# Refining a minibinder against a TfoX N-terminal domain-containing protein

The binder covers a methionine-rich sheet on its target, a TfoX N-terminal domain-containing protein. Loops bearing phenylalanines flank this largely nonpolar surface, and charged side chains line its edges.

Target sequence: MAVDEAMLDVMRADLGLLPGLEEKRMFGGVAFMLGGHMVCGIGKDRAMYRVGKAREAEALEAGAEPMSFTGRRMGGMVELDAGAFEEEALRARLTAMALDHAASLPPKS

The binder has three helices, with the second supplying most of the interface.

Starting binder: GEEERRRVIRRIRRGLLRFLDRITRDPRVNDEAYARLAFVARAFEDLVEEGASAAELERFHREQRREIERLMAQ

Here is the predicted structure of the unmutated complex.
């Protein structure tokens, strides 16, 4: 139920100050939105990144895990558990992929 | 009891999968609906692991279904 506040602070630092970046409270976590599109988010004990379908395989090779629900993959979404989230190089790479994906989408007016 | 709870869990999981199918197939779906579904799916499984009752799970699902449908209508 509660979001991991320490992980949330780390994700805030990773994203830094970006014009148009918004935090949206979700049930069970916080999502970061840019131009109306999800970039990444923090839940109870994991981080989620929307890297997009085109770069999902690249993210998995880097060390992320696929996000699945009841055996069905949520395409374009990857996760890091709390341990993997401690790896700064991995976080930086996934953050960059997720920001690139959001930037590639038309803004929502 | 336990059997009722398991039956409720299975029904909700199927409902969430149908949402996933609708969202991924609908070219009008915005990313916020997809983001909410991702969080809802994860939060639901966390509630199941934490021992939430059938009634609590149904309430959670009913509330989150309304939010997802609202976002899909935008």
């Amino acid at each position: 139920m509660a979001v991991d506040e320490a992980m949330l602070d780390v994700m805030r630092a990773d994203l830094g100050l970006l014009p148009g970046l918004e935090e949206k409270r979700m049930f069970g976590g916080v999502a970061f939105m840019l131009g109306g599109h999800m970039v990444c988010g923090i839940g109870k004990d994991r981080a989620m990144y929307r890297v997009g379908k085109a770069r999902e395989a690249e993210a998995l090779e880097a060390g992320a895990e696929p996000m699945s629900f009841t055996g069905r993959r949520m395409g374009g979404m990857v996760e890091l558990d709390a341990g993997a989230f401690e790896e700064e190089a991995l976080r930086a790479r996934l953050t960059a992929m997720a920001l690139d994906h959001a930037a590639s989408l038309p803004p929502k007016s | 009891g336990e059997e009722e709870r398991r039956r409720v869990i299975r029904r909700i999981r199927r409902g969430l999968l149908r949402f996933l199918d609708r969202i991924t197939r609908d070219p009008r779906v915005n990313d916020e609906a997809y983001a909410r579904l991702a969080f809802v799916a994860r939060a639901f499984e966390d509630l199941v692991e934490e021992g939430a009752s059938a009634a609590e799970l149904e309430r959670f699902h009913r509330e989150q279904r309304r939010e997802i449908e609202r976002l899909m209508a935008q």

All structures and outcomes here are computed, and none has been confirmed by experiment. Each round applies one or more replacements to the incumbent, the best binder so far.

## Round 1: D31L/A38L/R42W

On helix 2, D31 hydrogen-bonds to target H37 and pairs with R50, while A38 touches target M67 and M74. R42 pairs with target E79 but lies near the positive R46.

Predicted affinity rises, and this variant becomes the incumbent. L31 meets target H37 and K108, L38 adds target M48 and M77, and W42 spreads across target G43, R46, A47, M48, M67 and E79. Fuller packing and less repulsion probably help, though the individual contributions cannot be separated.

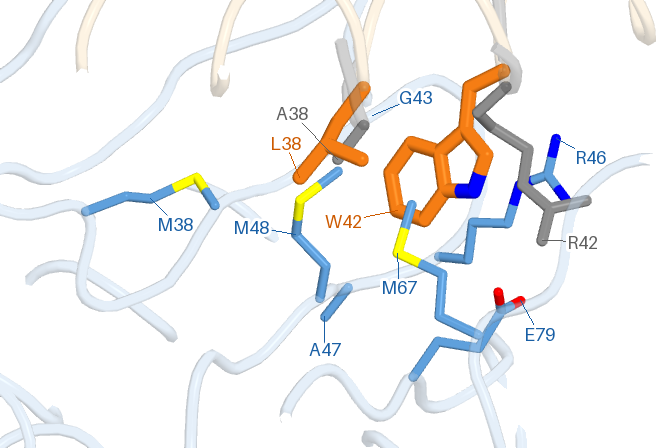
R42W and A38L near target R46, M48 and M67, with old side chains gray, new ones orange and target residues blue. Throughout, dashed lines are the polar contacts of just the one model drawn; a bond that most other predictions lack is treated as absent in the text.

## Round 2: F39P

Midway along helix 2, F39 nestles against target M26, G29, V30, A31, G41, I42 and M48. With proline, predicted affinity falls sharply, and no reliable binding mode emerges. Proline removes the aromatic ring and probably also distorts the helix.

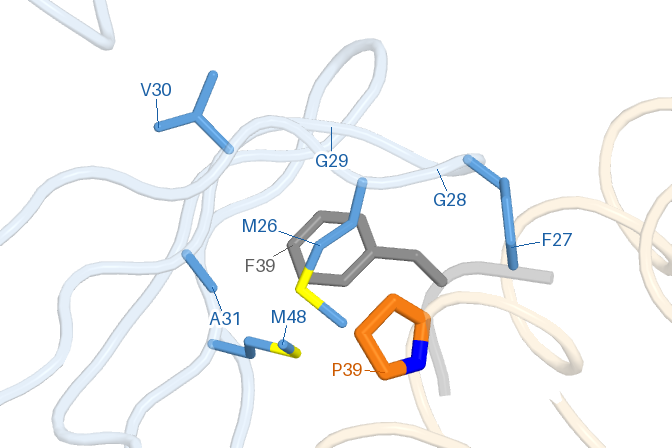
F39P beside target M26, A31 and M48.

## Round 3: L47N

L47, on helix 2, has no consistent target contact. The variant ranks far lower. N47 only grazes target M1 and F27, and binder R36 loses its hydrogen bond to the target's R25 backbone. These changes hardly explain the drop; leucine may support the binder's own fold.

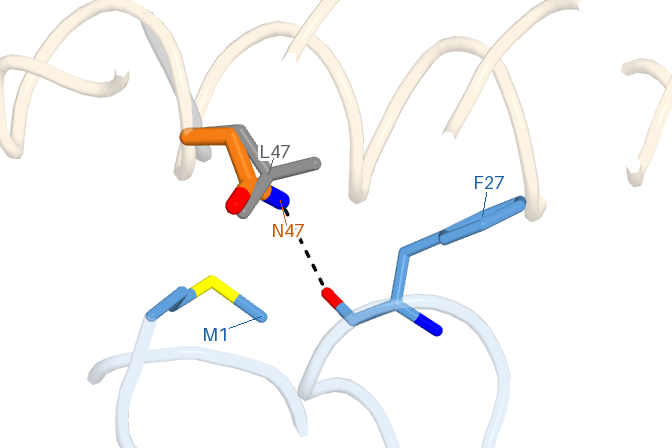
L47N near target M1 and F27, with the old binder overlaid on the new pose.

## Round 4: A43E

A43, on helix 2, rests against target F27. Glutamate is predicted to impair binding. E43 touches both target M1 and F27, but placing a charge between these nonpolar side chains is probably costly.

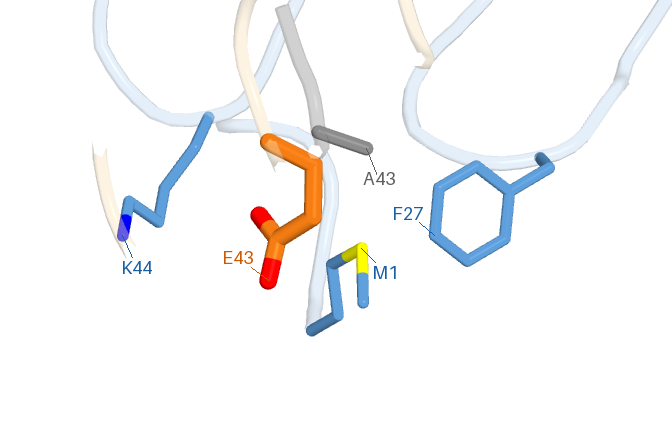
A43E beside target M1, F27 and K44.

## Round 5: L31D/L38S/W42R

L31 touches target H37 and K108, L38 contacts four target methionines, and W42 covers the patch around target M48. The combination is computed to be strongly unfavorable. D31 and R42 regain their salt bridges, but R42 again approaches target R46, and S38 makes only glancing contacts. The ion pairs apparently cannot make up for lost nonpolar packing.

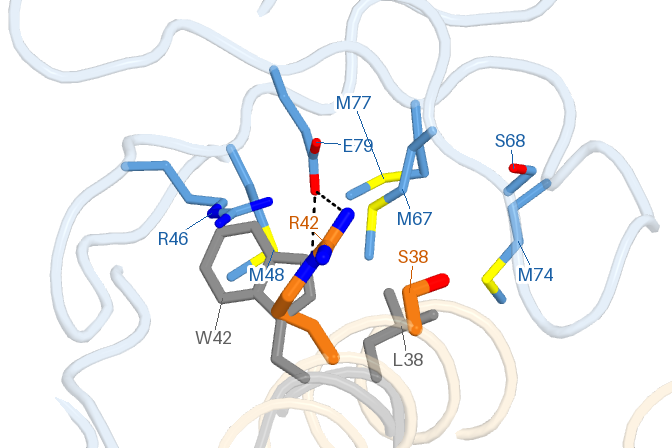
W42R and L38S among target R46, M48, M67 and E79.

## Round 6: L17F

On helix 1, L17 lies against target F69, T70 and R72. Predicted affinity falls. F17 keeps F69 and R72 but loses T70, and binder D21 no longer pairs with target R72. The rigid ring may fit this loop less well.

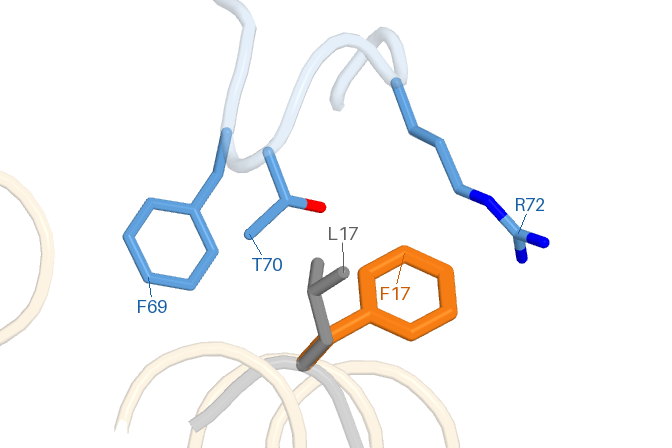
L17F against target F69, T70 and R72.

## Round 7: F39T

F39 occupies the site around target M26, A31 and M48. Threonine is predicted to destabilize the complex severely, leaving the binder's placement uncertain. Together with the proline result, this suggests that the site needs a large nonpolar side chain.

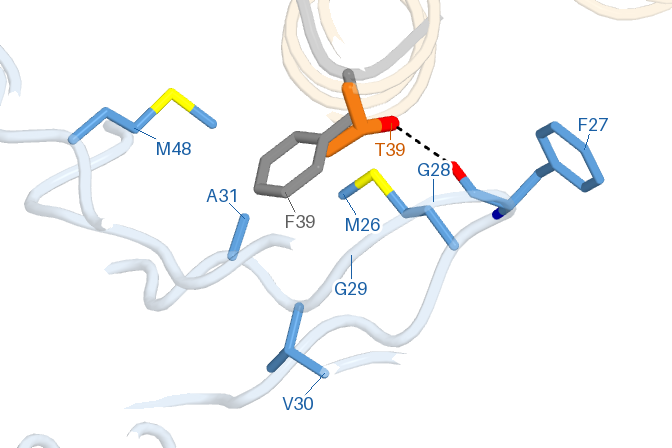
F39T near target M26, G29 and A31.

## Round 8: W42Y

W42 spans target G43, R46, A47, M48, M67 and E79. Tyrosine ranks much lower. It hydrogen-bonds to target R46 but lies against only R46 and M67, suggesting that one ring cannot match the coverage of tryptophan's two.

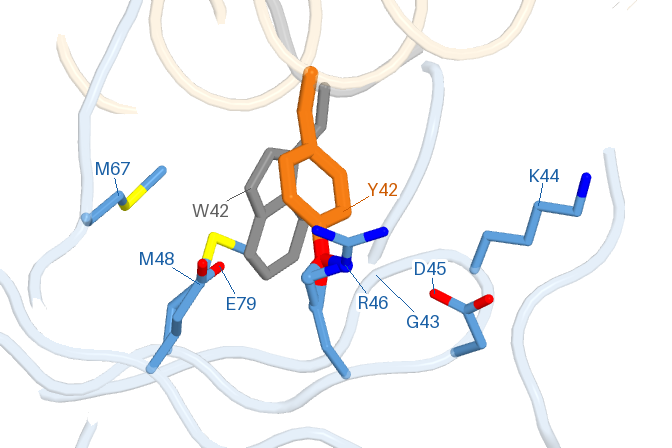
W42Y beside target R46, M48 and M67.

## Round 9: R13V/L16I/W42I

On helix 1, R13 touches target F69 and T70, and L16 touches F69; W42 lies on the target's sheet. Predicted affinity drops steeply. V13 and I16 keep those loop contacts, whereas I42 retains only target M48 and M67. Losing tryptophan is a plausible cause, although the other replacements may contribute.

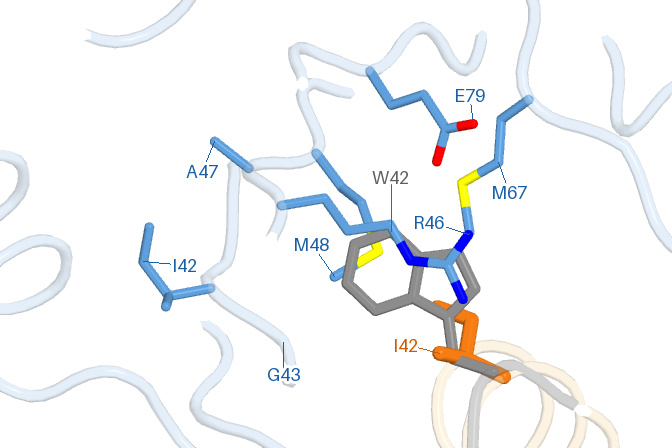
W42I near target R46, M48 and M67.

## Round 10: L16K/L20F/L38Q

L16 contacts target F69, L20 contacts target M74, and L38 sits among the target's methionines. Together, the replacements are predicted to impair binding greatly. K16 keeps target F69 and F20 gains it, but Q38 loses target M74 and M77. Polar groups at 16 and 38 may be poorly suited to such oily neighbors.

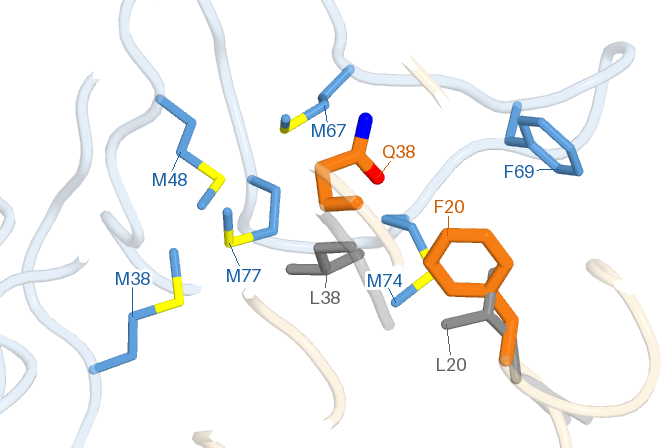
L38Q and L20F among target M67, F69, M74 and M77.

## Round 11: L38A/W42A/D46L

L38 and W42 share target M48 and M67, while D46, further along helix 2, pairs with target R46. This variant ranks far below the incumbent and yields no dependable model of the complex. Removing two large side chains and a salt bridge likely leaves too little to seat the helix.

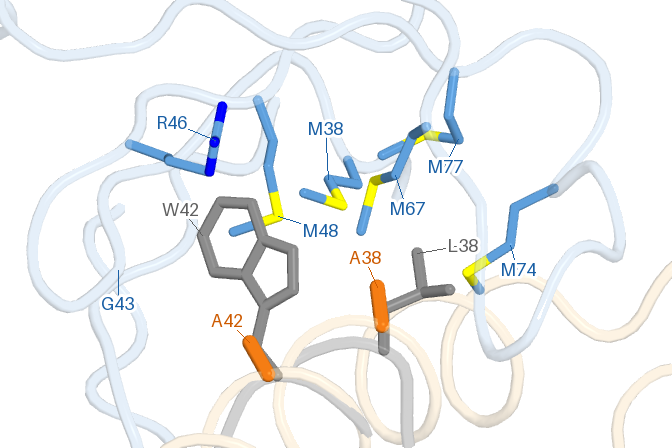
W42A and L38A near target M48, M67 and M74.

## Round 12: Y34W

Y34, on helix 2, only brushes target M77. Tryptophan is predicted to improve binding and joins D31L/A38L/R42W in the incumbent. W34 reaches target M38 and M74, while binder L20, L37 and L38 gain contact with target F69 and a few other contacts lapse. The larger ring probably covers the methionines more fully.

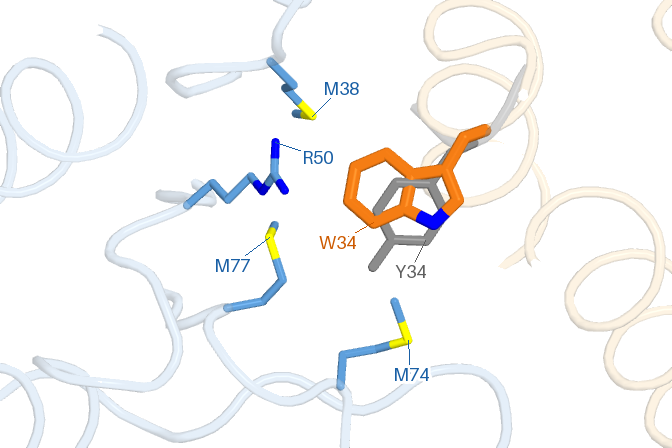
Y34W beside target M38, M74 and M77.

## Round 13: T24E

T24, on helix 1, has no stable partner on the target. Predicted affinity is essentially unchanged, so threonine stays. E24 forms a salt bridge with target R72, but an ion pair at the interface edge may gain little over contact with water.

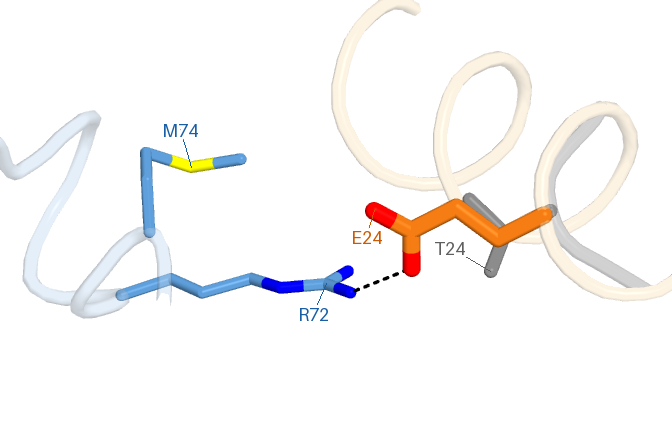
T24E near target R72 and M74.

## Round 14: E32W

Early in helix 2, E32 forms a salt bridge with target K24. The replacement is computed to be unfavorable. W32 touches target K24 and M26, but the added surface apparently does not repay the lost charge pairing.

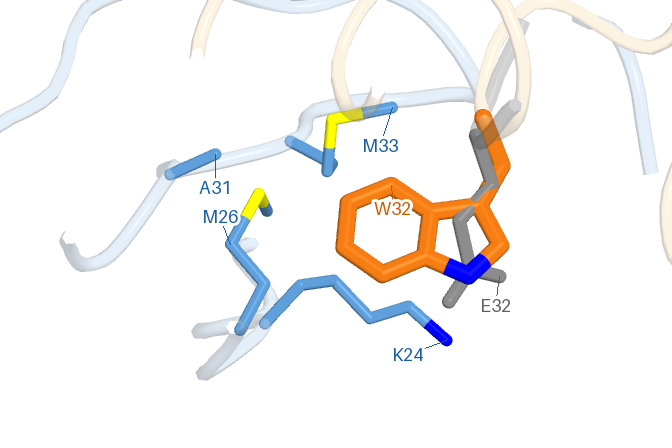
E32W beside target K24 and M26.

## Round 15: E45A

E45, on helix 2, just reaches target T70. Alanine ranks about the same and is not carried forward. A45 has no lasting target contact, suggesting that the glutamate contributes little.

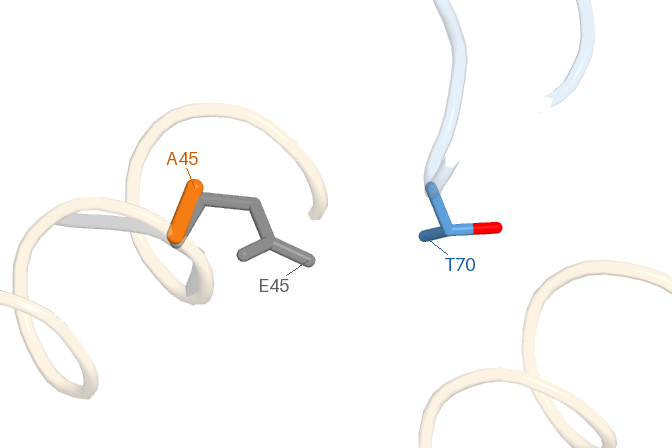
E45A near target T70.

## Round 16: L31E/A43L/L47N

In the incumbent, L31 touches target H37 and K108, A43 touches target M1 and F27, and L47 now meets M1. The set is predicted to destabilize the complex.

The binder shifts: E31 skims target R50 and L105, L43 meets target M26 and G29, and N47 hydrogen-bonds to the target backbone at M1 and F27. Binder E32 loses target K24. Extra bulk at 43 might displace the helix, but no single cause is isolated.

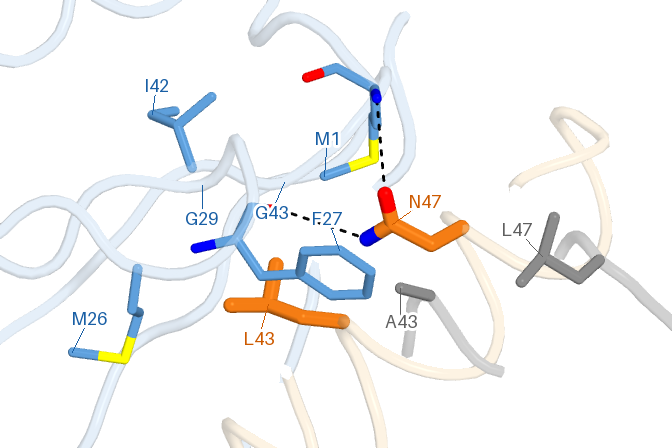
A43L and L47N near target M1, M26 and F27.

## Round 17: W34L

W34 lies against target M38 and M74. With leucine, predicted affinity falls. L34 makes no persistent target contact, so it probably lacks the reach this position needs.

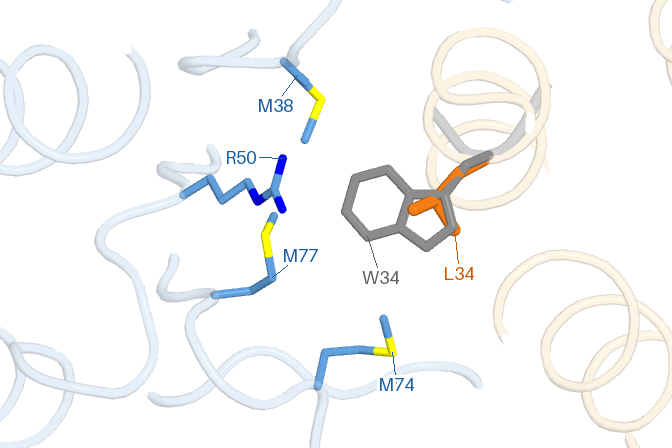
W34L beside target M38 and M74.

## Round 18: E32D/L47N/E56Q

E32 pairs with target K24, L47 touches target M1, and E56, on helix 3, has no regular target contact. The variant ranks far lower, with no trustworthy pose. L47N, strongly unfavorable alone in an earlier incumbent, is a likely contributor, and the shorter D32 may also struggle to reach target K24.

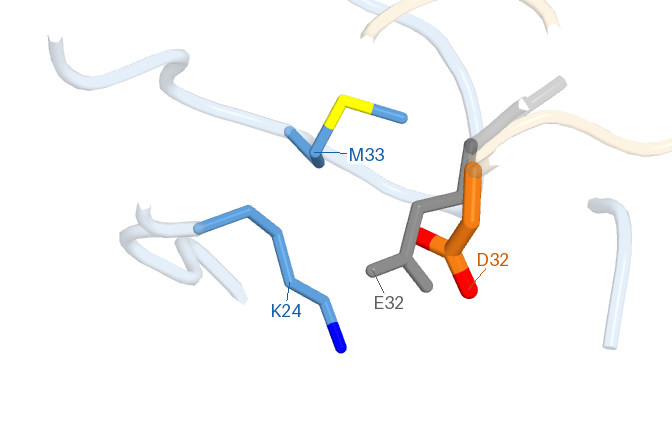
E32D near target K24 and M33, with the variant overlaid on the earlier design's pose.

## The final design

The best design is the round 12 variant, D31L/Y34W/A38L/R42W. It ranks far above the start, and its interface is predicted with confidence.

Final binder: GEEERRRVIRRIRRGLLRFLDRITRDPRVNLEAWARLLFVAWAFEDLVEEGASAAELERFHREQRREIERLMAQ

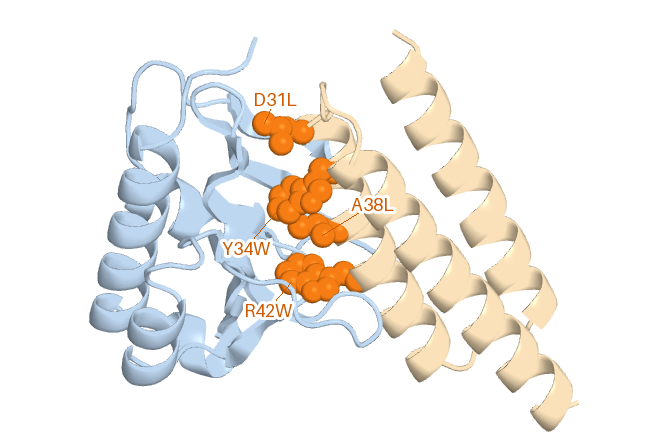
The final complex, with the target pale blue, the binder pale orange and side chains that differ from the start as orange spheres.

## What this target wants from a binder

The predictions favor a helix that lays large nonpolar side chains across the target's sheet. Binder F39 fills the site by target M26 and A31, L38 sits among the methionines, W42 covers target G43, M48 and M67, and W34 reaches target M38 and M74. Tryptophan outranks tyrosine at both 34 and 42.

Around this center, they favor keeping leucine at binder positions 17 and 47, a small alanine at 43, and glutamate at 32 opposite target K24. Binder L31 is retained but never tested alone, while positions 24 and 45 tolerate the replacements tried.

The changes to avoid are smaller or more polar side chains at the central positions, a charge at 43 and asparagine at 47. In these models, a new hydrogen bond or salt bridge does not compensate for lost nonpolar coverage.